The starting design was a 70-residue minibinder directed at a transcriptional regulator from Alphaproteobacteria.

Target sequence: MEKLDAIEAFAALAQTTRMDAFRTIVMHEPDGIAAGEVSRILNVPQNTMSTHLAILSRAGLISSERQGRLIIYRVSFDKLREAVSFLLQDCCVGHPDICTPLIGDIIPCCTPRDEFQNCKSGDSTDIRHDVPDAVR

Starting sequence: PSPASELAQRQFDEAVEKVGNRKLVEYVFNRASSLFRDYLKENGNDDDDEDEIVMGAAAAALSLLLLFSS

In silico complex, binder last:
């Protein structure tokens, strides 16, 4: 993830209503949620909510899909992982006492056993690629 | 307190409680803050809004950290 991509992602969430809308969409995964329902839950006018959801979608944090007459929003978890990973890349090298299993789910090379290994590239590690995503 | 400052405080307190690792929460907060301060300096932005933008970004980063903590 490029620096500007991370900045755009965090900027999109840097407003109270957008934060609340995003968290509401997260709470309705994996099925997703219609924009009108987000509006209703948060008591925000639909025109205002539509603007906020567009900002989140433009940043790649949520995506939309048509289901009949409804537009359903879902969270883009890969983008979120990349944004958090961008912030945490140096944690495992410089701050082993704060690296946790949580960080290992975000950055695989930041596990407690591998925290002293050099994490120079994205998904290229001595940890075999035969570790399935379901194991985490 | 500004709106972004209130959001940041709320997200910080929740993150410390739910993540259970105050040093990690502080690290994420400081990394996001530094990212945005550097970005604003590189782009020559007016410093009047800098703290609001930086606090909002830090709050956003804590929110994402919380997502992966549950």
């Amino acid at each position: 993830m490029e620096k500007l991509d991370a900045i755009e992602a965090f900027a999109a969430l840097a407003q109270t209503t957008r934060m609340d809308a995003f968290r509401t969409i997260v709470m309705h995964e994996p099925d997703g949620i219609a924009a009108g329902e987000v509006s209703r839950i948060l008591n925000v006018p639909q025109n205002t909510m539509s603007t906020h959801l567009a900002i989140l979608s433009r940043a790649g944090l949520i995506s939309s899909e048509r289901q009949g007459r409804l537009i359903i929003y879902r969270v883009s978890f890969d983008k979120l992982r990349e944004a958090v990973s961008f912030l945490l890349q140096d944690c495992c090298v410089g701050h082993p006492d704060i690296c946790t299993p949580l960080i290992g789910d975000i950055i695989p090379c930041c596990t407690p056993r591998d925290e002293f290994q050099n994490c120079k590239s994205g998904d290229s590690t001595d940890i075999r690629h035969d570790v399935p995503d379901a194991v985490r | 307190p500004s709106p972004a400052s209130e959001l940041a405080q709320r997200q910080f307190d929740e993150a410390v409680e739910k993540v259970g690792n105050r040093k990690l929460v502080e690290y994420v907060f400081n990394r996001a803050s530094s990212l945005f301060r550097d970005y604003l300096k590189e782009n020559g932005n007016d410093d009047d809004d800098e703290d609001e933008i930086v606090m909002g970004a830090a709050a956003a980063a804590l929110s994402l950290l919380l997502l992966f903590s549950s």

The binder rested mainly on its second and third helices. On helix 2, L35, F36 and Y39 covered the area around target I7, while L24, Y27 and V28 lay near target L88, I98 and I103. Helix 3 set L64 and F68 against a hydrophobic surface around target L80 and V84, and helix 1 reached target R23 through Q11 and E14.

All structures and binding changes were computed predictions, not measurements. Each design was compared with the best so far, called the working design. Residues belong to the binder unless marked as the target's.

## Design 1: K23R

K23R was predicted to leave the binder about equally potent. On helix 2, arginine kept lysine's salt bridge to target D97 and its contact with target I98, suggesting that either positive side chain served. Lysine was retained.

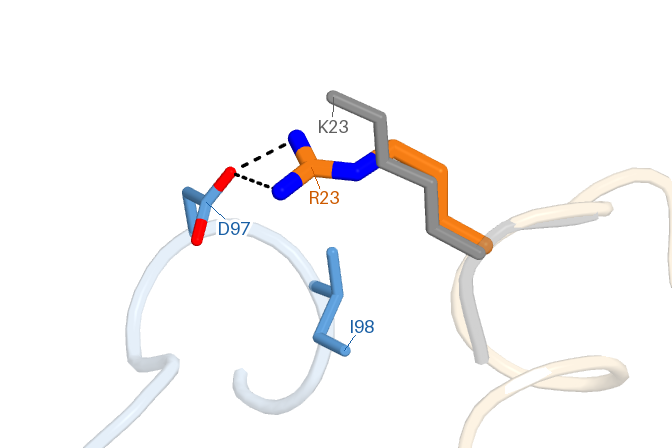
K23R beside target D97 and I98, with the old side chain gray, the new one orange and target residues blue. Only one of the repeated predictions is pictured each time, with dashes for its possible hydrogen bonds; a bond that most other predictions lack is treated as absent in the text.

## Design 2: L35R/Y39N/F68Y

The computed verdict on L35R/Y39N/F68Y was greatly reduced binding. R35 formed a salt bridge with target D90 but left target K3, I7 and F10, and N39 lost target L4. Y68 gained hydrogen bonds while losing target L80 and V84. The polar links probably could not replace the lost hydrophobic packing, although no mutation was isolated.

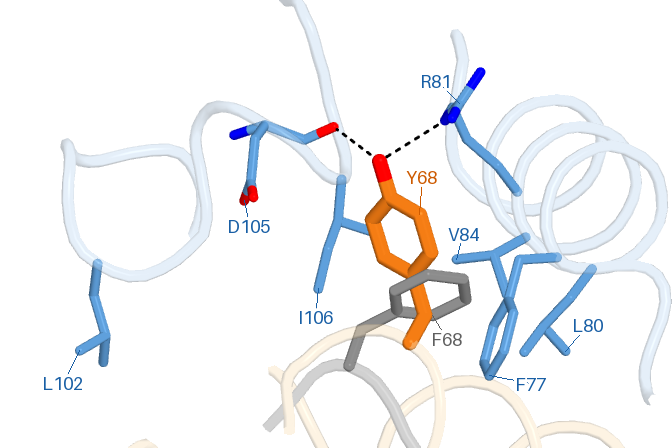
F68Y among target L80, R81, V84, D105 and I106.

## Design 3: Q11D/R31V/A59F

All told, Q11D/R31V/A59F was predicted to bind far more weakly. D11 formed a salt bridge with target R23 as E14 lost its own, and V31 on helix 2 could not keep arginine's bridge to target D90. On helix 3, F59 only grazed target M19, as alanine had. Lost contacts from L35 to target F10 and E42 to target K3 may also have contributed.

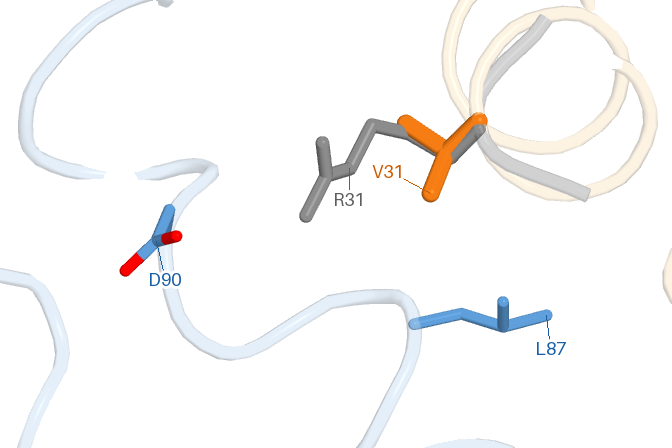
R31V beside target L87 and D90.

## Design 4: S69W

S69W rendered the modelled binder less potent. At the end of helix 3, tryptophan met target L102 as serine had, while A32 lost target L87 and L64 lost target V84. The extra bulk may have disturbed packing elsewhere.

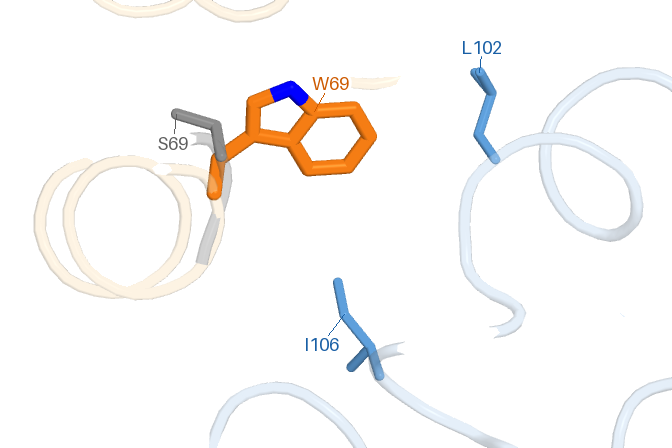
S69W beside target L102 and I106.

## Design 5: F36L

For F36L, the prediction was reduced binding. Phenylalanine had spanned target I7, F10 and A11, of which leucine reached only I7, and Q11 lost its hydrogen bond to target R23. This patch apparently needed the ring's breadth as well as its hydrophobicity.

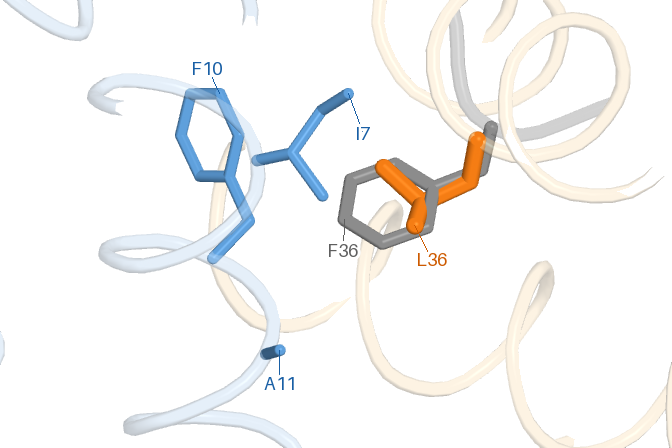
F36L against target I7, F10 and A11.

## Design 6: A59S/S69G

The A59S/S69G variant was expected to bind more weakly. Position 59 stayed at the fringe of target M19, G69 nearly lost touch with target L102, and E14 lost its bridge to target R23. Glycine may also have loosened the helix end, but the two effects were not separated.

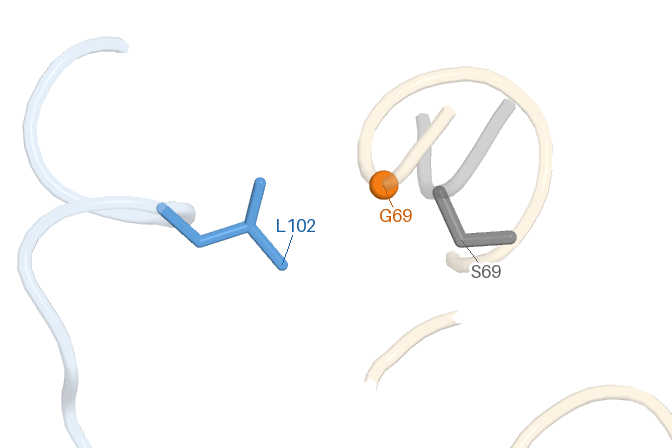
S69G beside target L102.

## Design 7: L24F/L64P

L24F/L64P was predicted to make the binder far less potent. F24 traded target I103 for target L88, C99 and L102, while P64 lost target F10, L13 and F22, and the binder shifted. Proline lacks the backbone hydrogen that helical bonding requires, so it plausibly distorted helix 3.

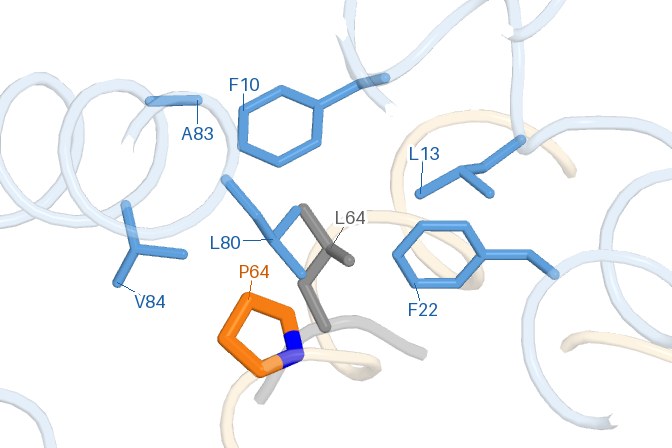
L64P among target F10, L13, F22, L80 and V84.

## Design 8: L64I

The computed verdict on L64I was improved binding, and it became the working design. Isoleucine kept target F10, L13, L80 and V84 but lost target F22. R31 exchanged its bridge to target D90 for a hydrogen bond to the backbone of target L87, and Y27 lost its bond to the backbone of target C91. The branched shape may have fitted better, though the contacts did not clearly explain the gain.

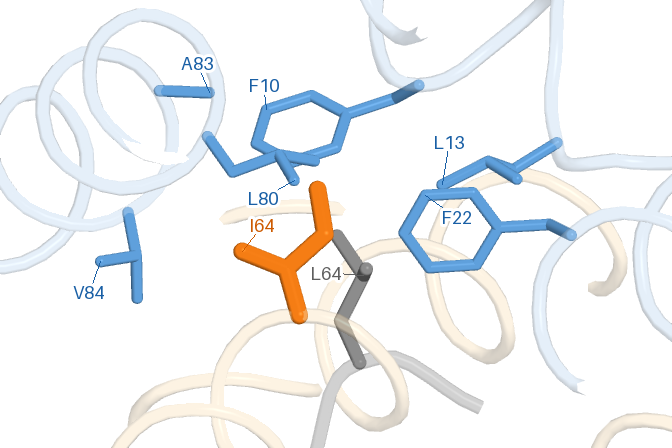
L64I among target F10, L13, F22, L80 and V84.

## Design 9: A61R

Overall, A61R was predicted to bind about as well as the working design. On helix 3, arginine gave up alanine's contact with target F10 and only brushed target A134. The binder shifted, bringing M55 onto target A14 and Q15, which perhaps offset the loss. Alanine was retained.

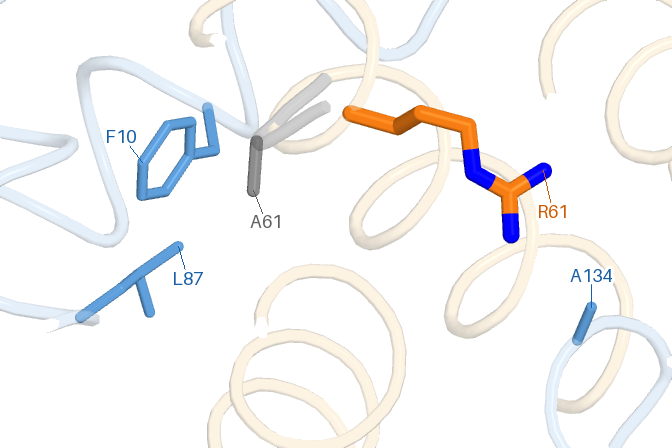
A61R with target F10, L87 and A134.

## Design 10: Y27H/M55G

Y27H/M55G lowered predicted potency. H27 gained a hydrogen bond to target D90 but lost tyrosine's contact with target L88. Position 55 had no stable contact before or after. Reduced packing, a glycine destabilizing helix 3, or both could have been responsible.

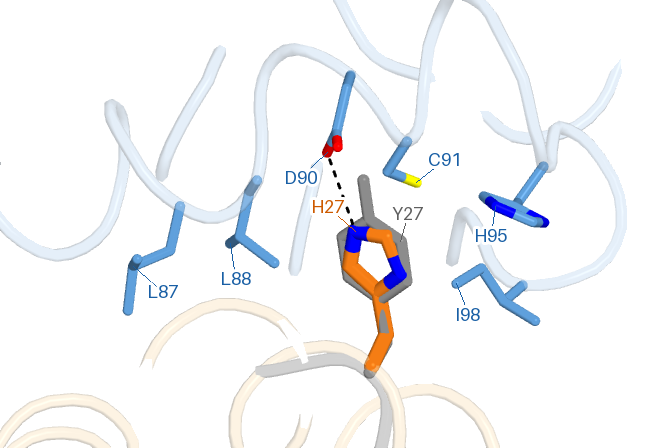
Y27H among target L88, D90, C91, H95 and I98.

## Design 11: S63E/F68L

For S63E/F68L, the prediction was improved binding, and both mutations joined L64I in the working design. On helix 3, E63 kept serine's contact with target M19 and added packing and a salt bridge with target R23. L68 preserved phenylalanine's contacts with target L80, R81, V84 and I106. The new charge pair was a plausible cause, but neither mutation was tested alone.

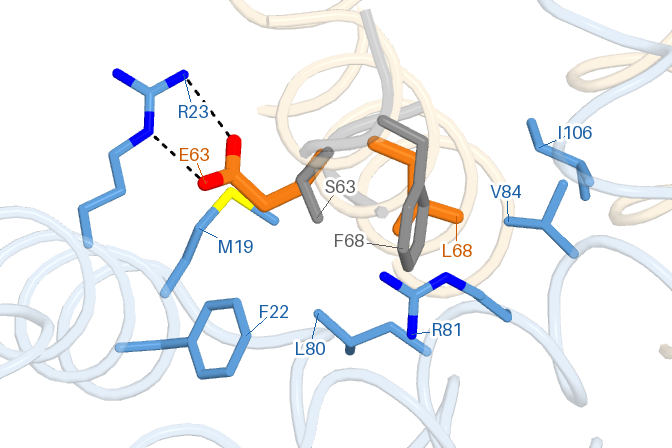
S63E/F68L with target M19, R23, L80, R81, V84 and I106.

## Design 12: I64Q

The I64Q variant was computed to bind more weakly. Glutamine still met target F10, L13 and L80 but lost target V84, and Q11 lost its bond to target R23. Burying a polar amide among these hydrophobic residues was probably costly.

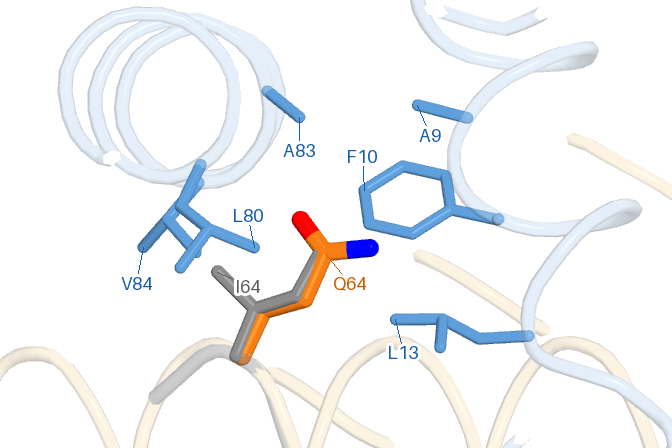
I64Q among target F10, L13, L80 and V84.

## Design 13: E26M

E26M left predicted potency about the same and was not kept. Neither side chain at this helix 2 position engaged the target consistently, which likely explained the tolerance.

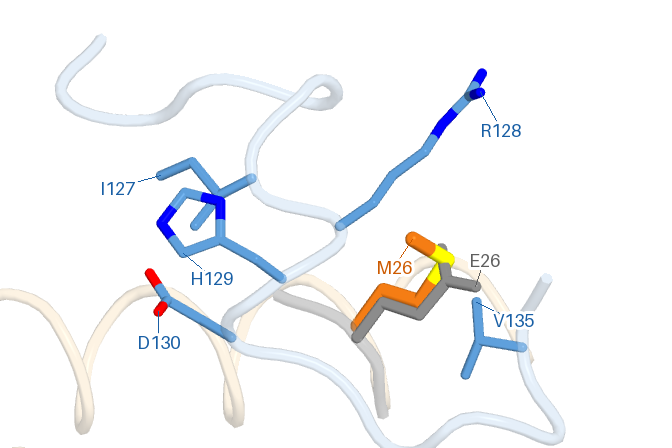
E26M with target I127, R128, H129, D130 and V135.

## Design 14: R22K/A59V

The modelled verdict on R22K/A59V was reduced binding. Position 22 on helix 2 made no lasting contact either way, and V59 lost alanine's faint touch on target M19. The binder shifted, separating L7 from target M19 and R10 from target D20, so the cost may have come indirectly through helix 1.

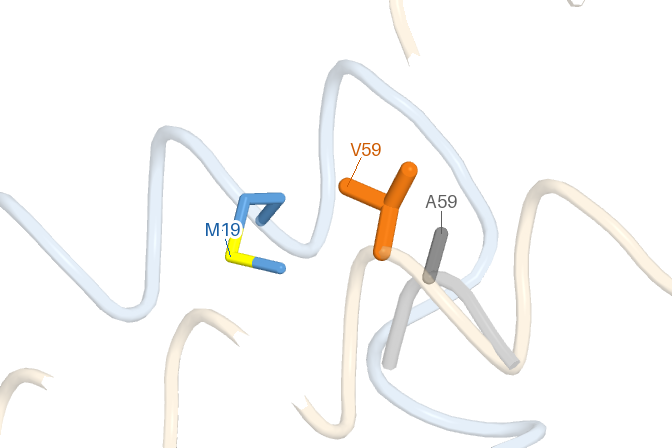
A59V near target M19.

## Design 15: E26A/A57F/E63Q

All told, E26A/A57F/E63Q was predicted to bind far more weakly. A26 stayed out of contact, and F57 on helix 3 packed against target I7, F10 and A11, where alanine had hardly reached. Q63 replaced the salt bridge to target R23 with a hydrogen bond, and helix 1 lost contacts with target M19 and D20. The lost charge or crowding by the new ring may have outweighed the added packing.

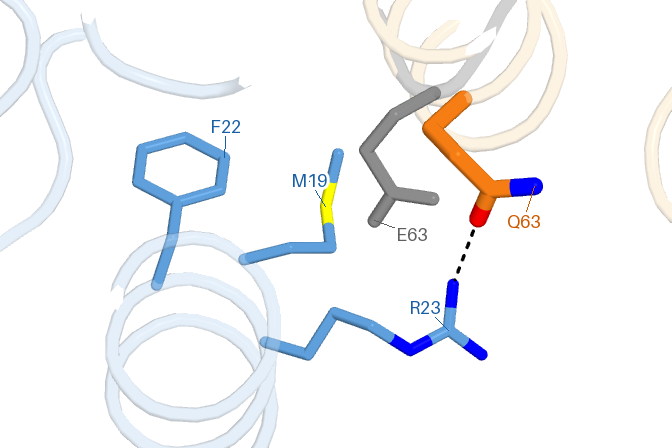
E63Q beside target M19, F22 and R23.

## Design 16: R10M/E63R

R10M/E63R was expected to make the binder less potent. On helix 1, M10 lost both arginine's bridge to target D20 and its unfavorable proximity to target R23. R63 still packed against the target, but placed a positive charge beside target R23, probably turning attraction into repulsion.

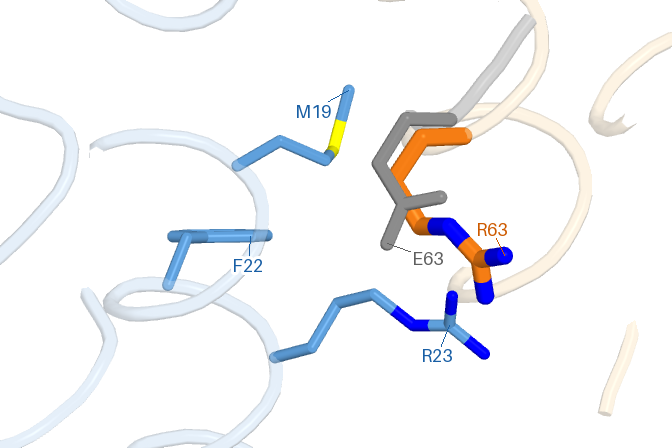
E63R beside target M19, F22 and R23.

## Design 17: R10E/Q11N/L67T

The computed verdict on R10E/Q11N/L67T was improved binding, and all three entered the working design. E10 made no stable contact, giving up the bridge to target D20 but removing a like charge near target R23. N11 lost target M19 yet kept the hydrogen bond to target R23. On helix 3, T67 retained leucine's contacts with target F22 and V26 and added target L80. Relieved repulsion or a better fit at position 67 may have helped, but their shares were unresolved.

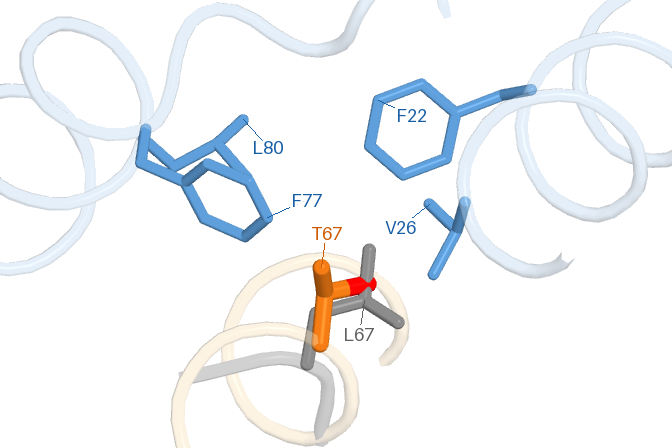
L67T among target F22, V26, F77 and L80.

## Design 18: E42W

On balance, E42W was predicted to bind much as before and was not kept. On helix 2, tryptophan exchanged the salt bridge to target K3 for packing against target I127, apparently an even trade.

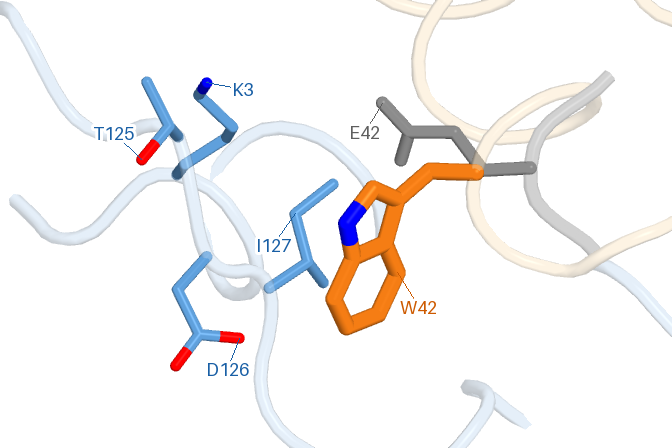
E42W with target K3 and I127.

## The final design

The best overall was design 17, which carried R10E/Q11N/S63E/L64I/L67T/F68L. It was predicted to bind far better than the start, with a confidently modelled interface.

Final sequence: PSPASELAQENFDEAVEKVGNRKLVEYVFNRASSLFRDYLKENGNDDDDEDEIVMGAAAAALEILLTLSS

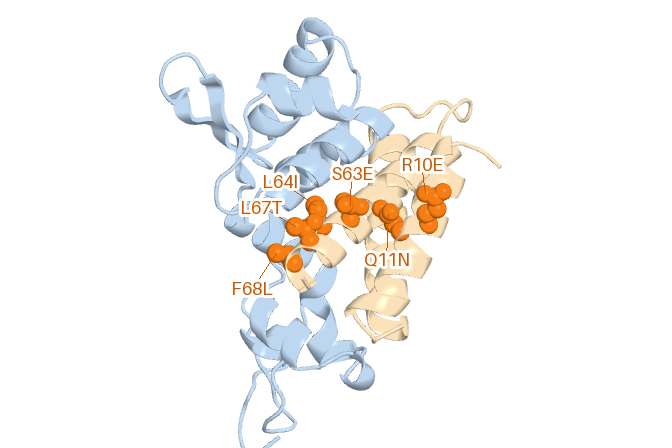
The final complex, with the target pale blue, the binder pale orange and side chains that differ from the start as orange spheres.

## What the predictions favored

The predictions favored hydrophobic packing from two helices. On helix 2, that meant an aromatic F36, with L35 and Y39, over target L4, I7 and F10, and Y27 against target L88. On helix 3, isoleucine did best at position 64, and leucine sufficed at 68 against target L80 and V84. Around target R23, the favored combination was glutamate at 63, a hydrogen-bonding amide at 11 and no positive charge at 10, with threonine at 67, although these all arose in combined mutations.

Positions 23, 26, 42 and 61 tolerated the single mutations tried. The predictions argued directly against leucine at 36, glutamine at 64 and tryptophan at 69. Less certainly, combined mutations argued against polar replacements at 35 and 39, neutral or positive replacements for E63, larger residues at 57 and 59, and proline or glycine in helix 3.